# Antibody contacts on ferrous iron transport protein A

A leucine sits between a proline and a glycine in a loop of ferrous iron transport protein A from Methanocorpusculum sp., offering a nonpolar handle to an antibody Fv. All structures and outcomes here are computed, and none has been tested experimentally.

Target sequence: MQSTSMSLRNVKPGQTVQVTKFNGVSDSLRHRLLELGMTCGTRVTVCGEAPLGDPIVLEVKGCRLALRKKEAEGIEVTVV

Starting Fv: VH: QVQLLESGAVLARPGTSVKISCKASGFSIINSHMHWVKQRPGQGLEWIGGNDLKEGIIMYDPKFQGRVTITADTSTSTVFMELSSLRSEDTAVYYCARELQPSYAYWGQGTLVTVSS VL: DIQMTQSPSSLSASVGDRVTITCKASQDILDLLSWYQQKPEKAPKSLIYYASYLADGVPSRFSGSGSGTDYTLTISSLQPEDFATYYCLQGYNKQITFGGGTKVEIK

Predicted starting complex, target first:
Amino acid sequence: MQSTSMSLRNVKPGQTVQVTKFNGVSDSLRHRLLELGMTCGTRVTVCGEAPLGDPIVLEVKGCRLALRKKEAEGIEVTVV
Amino acid sequence: QVQLLESGAVLARPGTSVKISCKASGFSIINSHMHWVKQRPGQGLEWIGGNDLKEGIIMYDPKFQGRVTITADTSTSTVFMELSSLRSEDTAVYYCARELQPSYAYWGQGTLVTVSS
Amino acid sequence: DIQMTQSPSSLSASVGDRVTITCKASQDILDLLSWYQQKPEKAPKSLIYYASYLADGVPSRFSGSGSGTDYTLTISSLQPEDFATYYCLQGYNKQITFGGGTKVEIK
Repeated sequence: MQSTSMSLRNVKPGQTVQVTKFNGVSDSLRHRLLELGMTCGTRVTVCGEAPLGDPIVLEVKGCRLALRKKEAEGIEVTVV
Repeated sequence: QVQLLESGAVLARPGTSVKISCKASGFSIINSHMHWVKQRPGQGLEWIGGNDLKEGIIMYDPKFQGRVTITADTSTSTVFMELSSLRSEDTAVYYCARELQPSYAYWGQGTLVTVSS
Repeated sequence: DIQMTQSPSSLSASVGDRVTITCKASQDILDLLSWYQQKPEKAPKSLIYYASYLADGVPSRFSGSGSGTDYTLTISSLQPEDFATYYCLQGYNKQITFGGGTKVEIK
């Protein structure tokens, strides 16, 4: 099976992606993400970003989450 | 411990330039967003600009575009802001700050610049 | 440019009062709103980030709420050390914009 995966850090505003893997994500960050229902298979939309391009703002299941690029690095996704 | 130490107060004449330094300790300036904020006496806060050294991004508020230059020296952990063509409304305290939106925003003590003839 | 309207510009309150300060943005800022406290002759101090998250070391009497364009800072029981000026800050897209500030005076 071939999939084109990338880091969530590199997803551009306006794109919707699907989470495939968590890689090197801290326990505290993983807990925050689980509280929002962000698990493997979850669809996430990047809605926008702050002036220096960091943090990015996600929409997950109708909720907004601001995430630093260093936090997003360990979240692998595929474009849907 | 995170600290930001700014250079000392400056008395300047109109039409000259000032360069303010902000020495960081306890964190890496290449891994942080660094910002500059202006506050005139008795007035509110005004963003001047900021940088992300790791990504090579520098942004300025349009009000300061063309008169402000933000630079850094990673070997001394120091960020600089230079403001040129000084005028009386540039009399203010200038703050450097680390990360204006995350939980660990830290500010320098402020540098008073007084512009007078 | 995104405009931030912070209100009130000043208020007087007694120790123990509930204090509410609002900021309205001219457009959706995606919850990229922070609150700062500034005491006279001091640098600002972070209180709230991402609209509702309490910064480290900030007393739990401070809280932030709101989304979209309307945001609120609440001090549930005002203390003597809360005499200060409060600023909201939006950090969405192309610039960072501070609100005009709210001076809180203790009666």

HC and LC denote the antibody's heavy and light chains, each numbered sequentially. Every trial is compared with the parent sequence, the best design so far, and its substitutions carry forward only where stated.

## The leucine loop and neighbouring strands

Trial 1. What happens with HC I57V, LC L32I and LC N93I?

Prediction: The modelled interaction gets much weaker. In the parent sequence, HC I57 rests on target L52, LC L32 covers target A50 and V57, and LC N93 makes a backbone hydrogen bond with target E49. Shortening or rebranching these side chains may spoil the fit, but no reliable pose shows how.

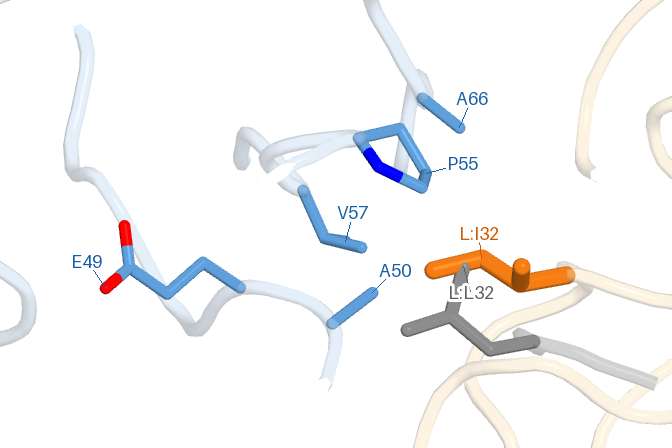
LC L32I, with the old side chain gray and the new one orange, near target A50, P55 and V57 in blue. The close-ups each come from a single predicted structure, whose polar contacts are dashed; the text goes by what most predictions agree on, which may be fewer bonds.

Trial 2. How do HC H33F and LC L30D fare?

Prediction: They greatly weaken the modelled interaction, leaving the pose uncertain. HC H33 ordinarily meets target L52 and D54, while LC L30 lies on target strand residues C47, G48 and V57. Phenylalanine lacks histidine's polar nitrogens, and aspartate probably suits that largely nonpolar strand patch poorly.

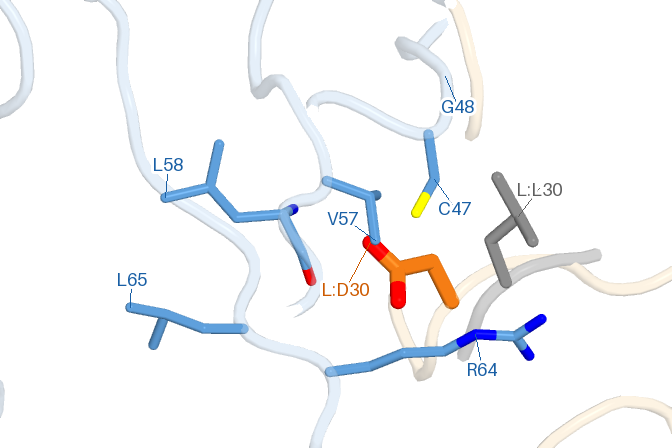
LC L30D laid onto the parent pose, near target C47, G48 and V57.

Trial 3. What if HC H33F comes with LC D31N?

Prediction: Again the modelled interaction is far weaker, with no dependable pose. LC D31 only grazes target R64, though asparagine removes its complementary charge. Suspicion falls on HC H33F, shared with the previous trial, but it is never tested alone.

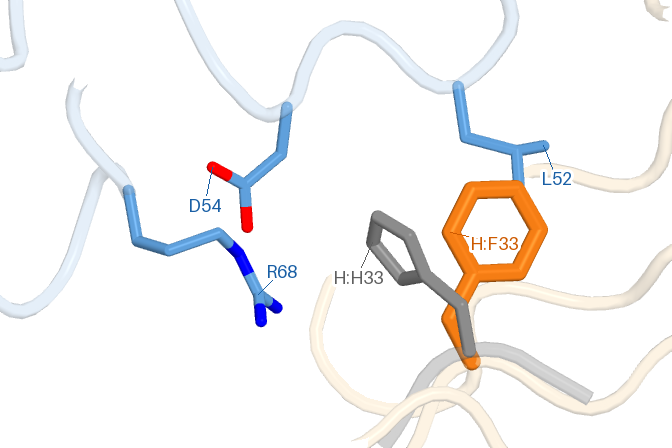
HC H33F laid onto the parent pose, near target L52, D54 and R68.

Trial 4. What follows from HC I57L and LC L32I?

Prediction: A much weaker modelled interaction results. Both substitutions preserve size and hydrophobicity, yet the Fv cannot be placed confidently. This suggests that branching matters against target L52, against target A50 and V57, or at both sites.

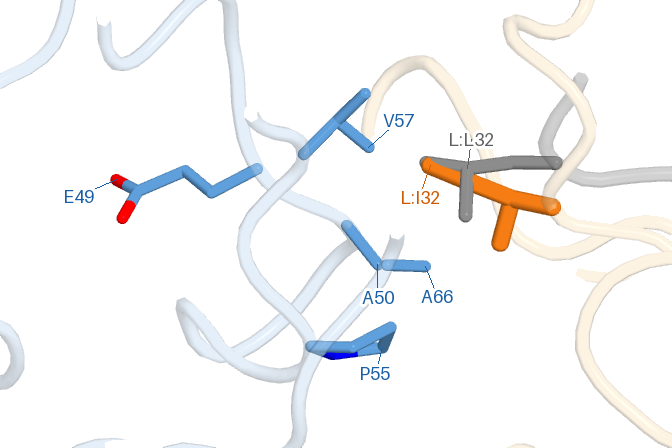
LC L32I near target A50, P55 and V57.

Trial 5. What do HC M59V, HC E99Y and LC G91V do?

Prediction: The modelled interaction weakens sharply, and no clear pose emerges. Valine may lack HC M59's reach over target P51 and L52, and tyrosine cannot reproduce HC E99's salt bridge to target R68. LC V91 also adds bulk near target A50 and P51.

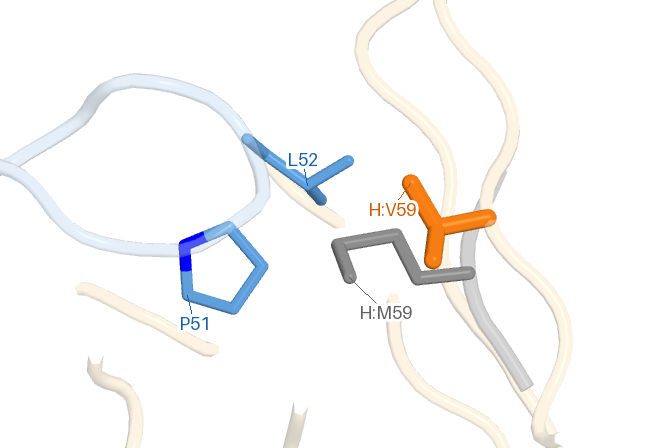
HC M59V near target P51 and L52.

Trial 6. How about HC H33R, HC E55Y and LC L30I?

Prediction: Together they make the modelled interaction far weaker. They replace the histidine against target L52 and D54, remove the glutamate paired with target R9, and rebranch the leucine on target C47, G48 and V57. Any of these could explain the unsettled pose.

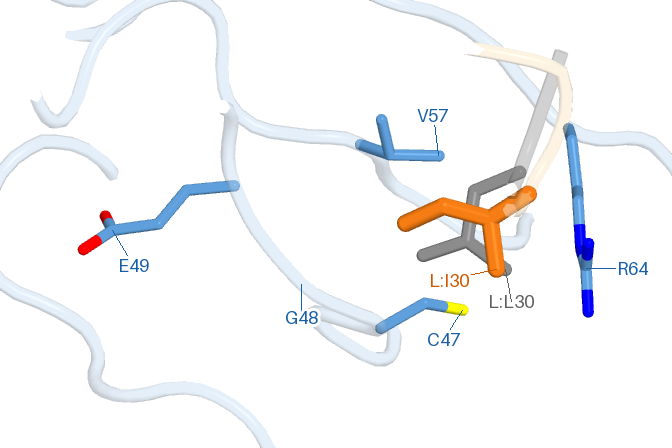
LC L30I near target C47, G48 and V57.

## Around the target's prolines

Trial 7. What comes of LC Y50V and LC G91T?

Prediction: The modelled interaction becomes much weaker, without a trustworthy pose. LC Y50 lies against target P55 and A66, and valine probably cannot match an aromatic ring's broad contact with proline. Threonine may crowd target A50 and P51, which glycine only brushes.

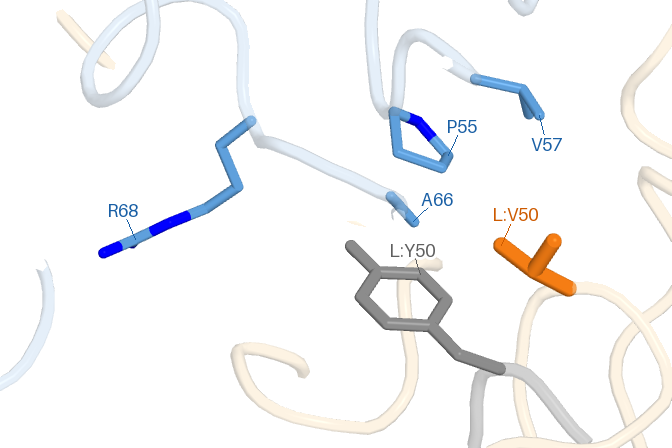
LC Y50V near target P55 and A66.

Trial 8. What is the effect of LC L32K and LC Y50L?

Prediction: This pair also leaves the modelled interaction far weaker. Lysine brings charge to the nonpolar contact with target A50 and V57, while leucine removes the ring against target P55. Both are plausible costs, though the new geometry is unresolved.

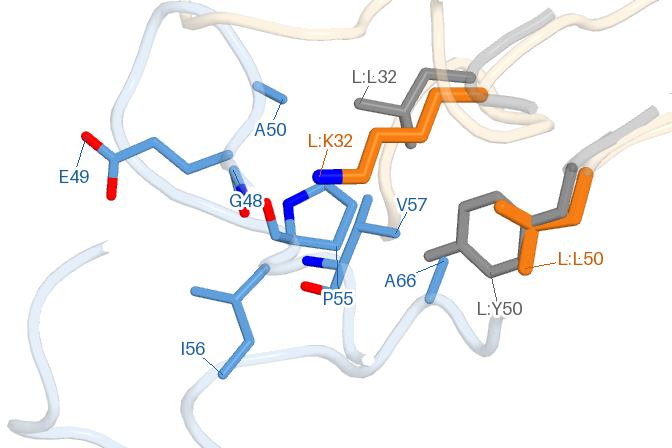
LC L32K and Y50L laid onto the parent pose, near target A50, P55, V57 and A66.

Trial 9. How does the Fv respond to HC G50D, LC G91E and LC Y92N?

Prediction: Its modelled interaction gets weaker. The original residues lightly touch the target stretch from G48 to L52. Replacing two glycines with acids adds bulk and negative charge near a loop flanked by target E49 and D54, a possible penalty that the uncertain pose cannot confirm.

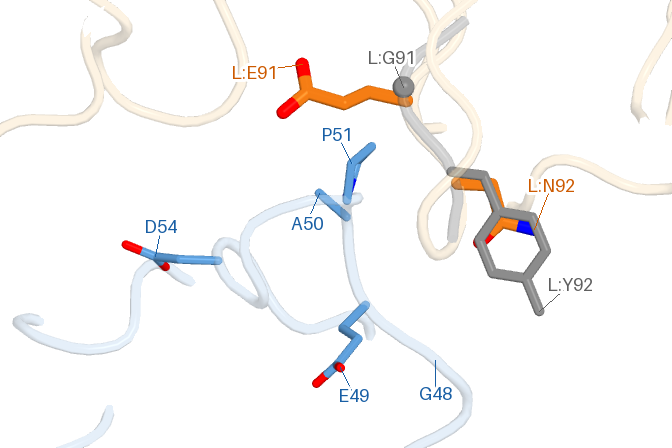
LC Y92N and G91E laid onto the parent pose, near target E49, A50, P51 and D54.

Trial 10. Where do HC D52Y and LC G91D lead?

Prediction: They lead to a much weaker modelled interaction and no convincing pose. HC D52 skims target L52, and LC G91 skims target A50 and P51. Every replacement tried for LC G91 accompanies a loss, suggesting limited room, although other substitutions are always present.

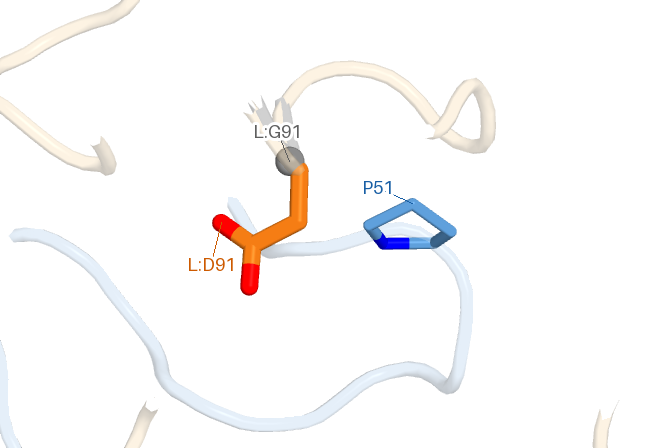
LC G91D near target P51.

## The loop and its arginine rim

Trial 11. What happens with HC H33W, HC I57F and HC P102Q?

Prediction: The modelled interaction weakens greatly. HC H33 and I57 both contact target L52, so larger rings may overfill the space around it. HC P102 only grazes target R68, and without a reliable pose the glutamine's role is unknown.

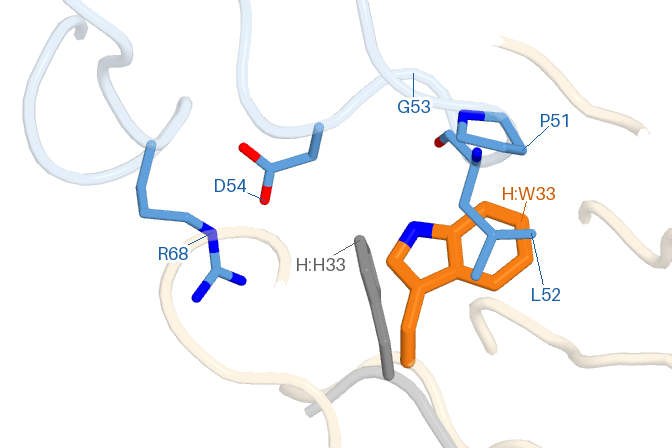
HC H33W laid onto the parent pose, near target L52, G53 and D54.

Trial 12. How do LC Y53W and LC Y92G fare?

Prediction: The modelled interaction gets stronger, and both substitutions enter the parent sequence. LC Y53 has no steady contact, whereas tryptophan reaches target helix residue R32, and its broad ring is a natural partner for arginine. LC G92 gives up most of the tyrosine's light contacts along target G48 to P51.

Elsewhere, LC D31 gains packing and a salt bridge with target R64, while LC L30 loses target C47 and LC N93 loses its hydrogen bond. The chain may be settling differently, and neither substitution can take sole credit.

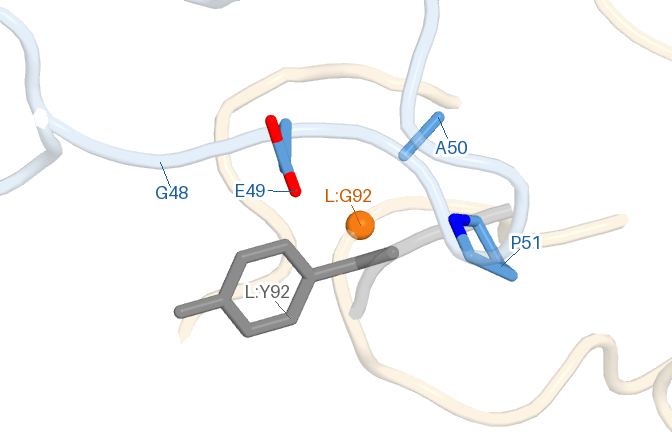
LC Y92G near target G48, E49, A50 and P51.

Trial 13. What do LC D31E and LC Y50F do?

Prediction: They make the modelled interaction much weaker. LC E31 keeps the salt bridge to target R64. LC F50 keeps target A66 but trades P55 for R64 and L65, and LC L30 regains target C47. Losing the proline contact or the hydroxyl may matter, but the contacts do not explain so large a drop.

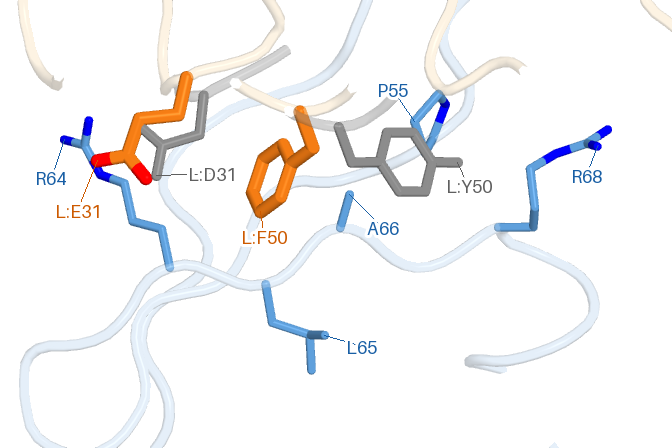
LC Y50F and D31E near target P55, R64, L65 and A66.

Trial 14. What follows from HC D52P and HC E99Q?

Prediction: The modelled interaction is far weaker, and its geometry is uncertain. Glutamine resembles HC E99 in shape but lacks the charge for its salt bridge to target R68. Proline may also distort the antibody loop beside target L52.

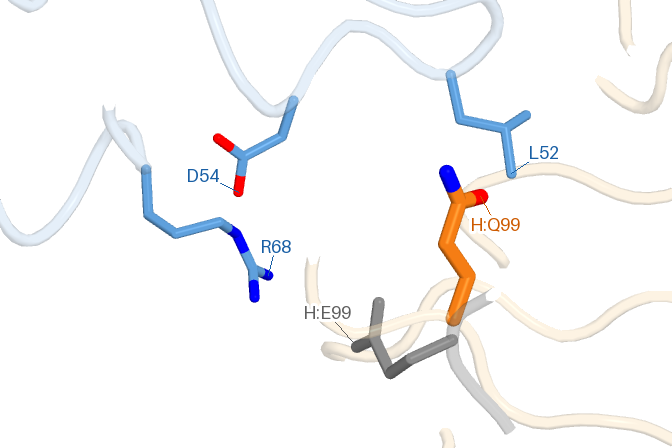
HC E99Q laid onto the parent pose, near target L52, D54 and R68.

Trial 15. How about HC N51R, HC D52S and HC P102N?

Prediction: A stronger modelled interaction results, and all three join the parent sequence. HC N102 rests on target P55, whereas proline only brushes target R68. HC positions 51 and 52 still make just glancing contact with target L52.

HC H35 now meets target L52, and HC E55 meets target G53, despite nearing the like-charged target D54. Closer packing and a more positive CDR-H2 may offset that repulsion, but the substitutions' contributions cannot be separated.

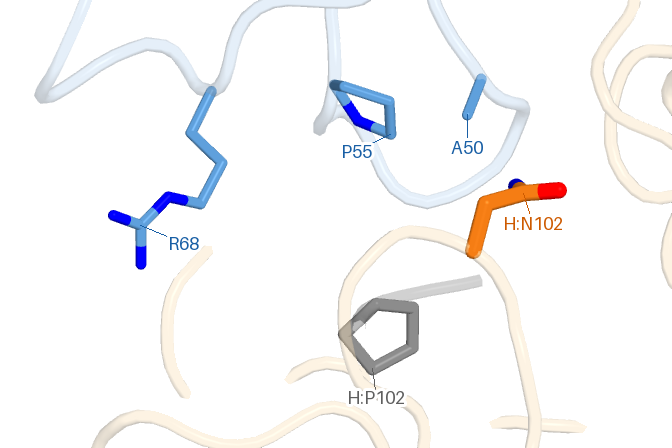
HC P102N near target A50, P55 and R68.

## The CDR-H1 and CDR-L1 contacts

Trial 16. What comes of HC H33A, LC D31S and LC G92A?

Prediction: The modelled interaction weakens. HC A33 loses target D54 and scarcely reaches L52, while LC S31 loses the salt bridge to target R64. The newly gained HC H35 and E55 contacts also disappear. LC A92 brushes target E49 and P51 as glycine does, so the other two substitutions seem likelier causes.

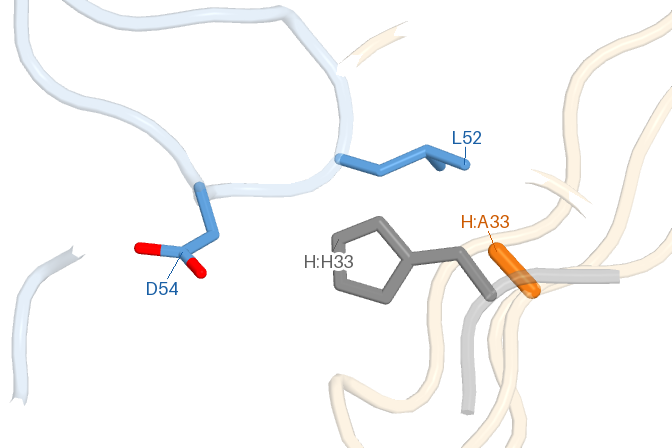
HC H33A near target L52 and D54.

Trial 17. What is the effect of LC D28S and LC L32Y?

Prediction: They weaken the modelled interaction sharply, leaving no credible pose. Serine removes LC D28's salt bridge to target R64, and tyrosine may be too large for leucine's place among target A50, P55 and V57.

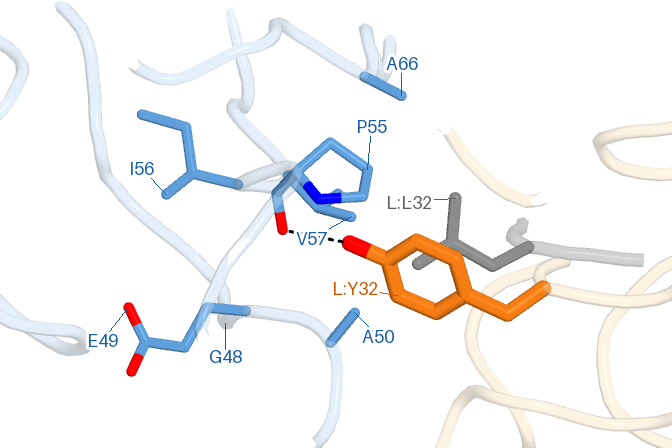
LC L32Y near target A50, P55 and V57.

Trial 18. Where do LC L30E and LC K94F lead?

Prediction: The modelled interaction gets much weaker, and the pose is unresolved. As in trial 2, an acid replaces the leucine on target C47, G48 and V57, where burying charge is probably costly. LC K94 only skims target P51, so phenylalanine's part is unclear.

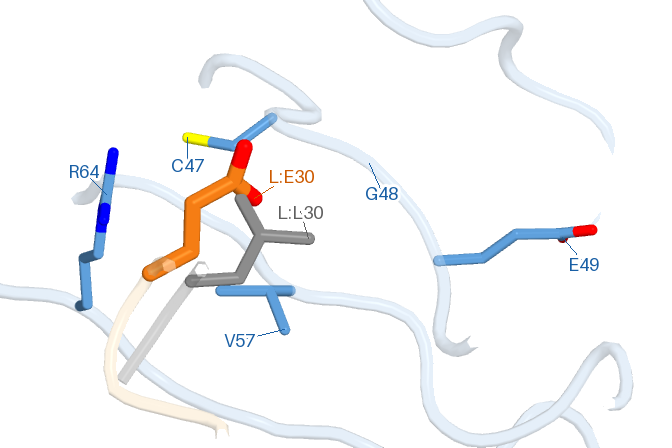
LC L30E laid onto the parent pose, near target C47, G48 and V57.

## What this target wants

The best design carries HC N51R, D52S and P102N with LC Y53W and Y92G. Its modelled interaction is much stronger than the starting design's, and its interface is predicted with moderate confidence.

Final Fv: VH: QVQLLESGAVLARPGTSVKISCKASGFSIINSHMHWVKQRPGQGLEWIGGRSLKEGIIMYDPKFQGRVTITADTSTSTVFMELSSLRSEDTAVYYCARELQNSYAYWGQGTLVTVSS VL: DIQMTQSPSSLSASVGDRVTITCKASQDILDLLSWYQQKPEKAPKSLIYYASWLADGVPSRFSGSGSGTDYTLTISSLQPEDFATYYCLQGGNKQITFGGGTKVEIK

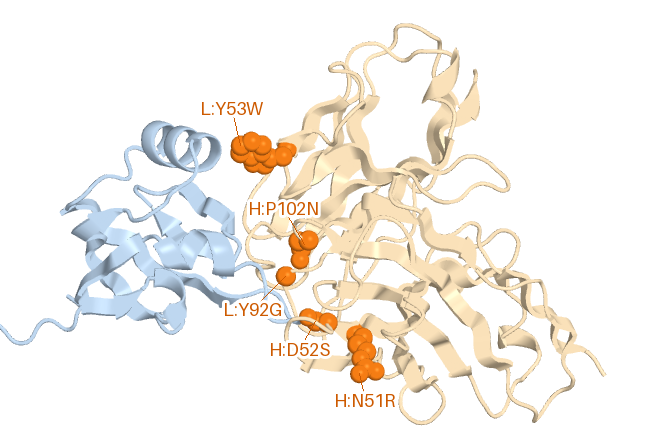
The final complex, with the target pale blue, the binder pale orange and side chains that differ from the start as orange spheres.

Because substitutions always come in groups, preferences at single positions are inferences. The predictions favor enclosing target P51 and L52 with histidines at HC 33 and 35 and nonpolar HC I57, HC M59 and LC I96. They favor leucines at LC 30 and 32 around target V57, with LC Y50 and HC N102 on target P55.

At the rim, they favor aspartates at LC 28 and 31 facing target R64, a broad aromatic at LC 53 against target R32, and an acid at HC 55, which pairs with target K69 in the best design. They disfavor charge or altered branching at the two LC leucines, larger rings around target L52, and replacing LC Y50, LC G91 or HC E99.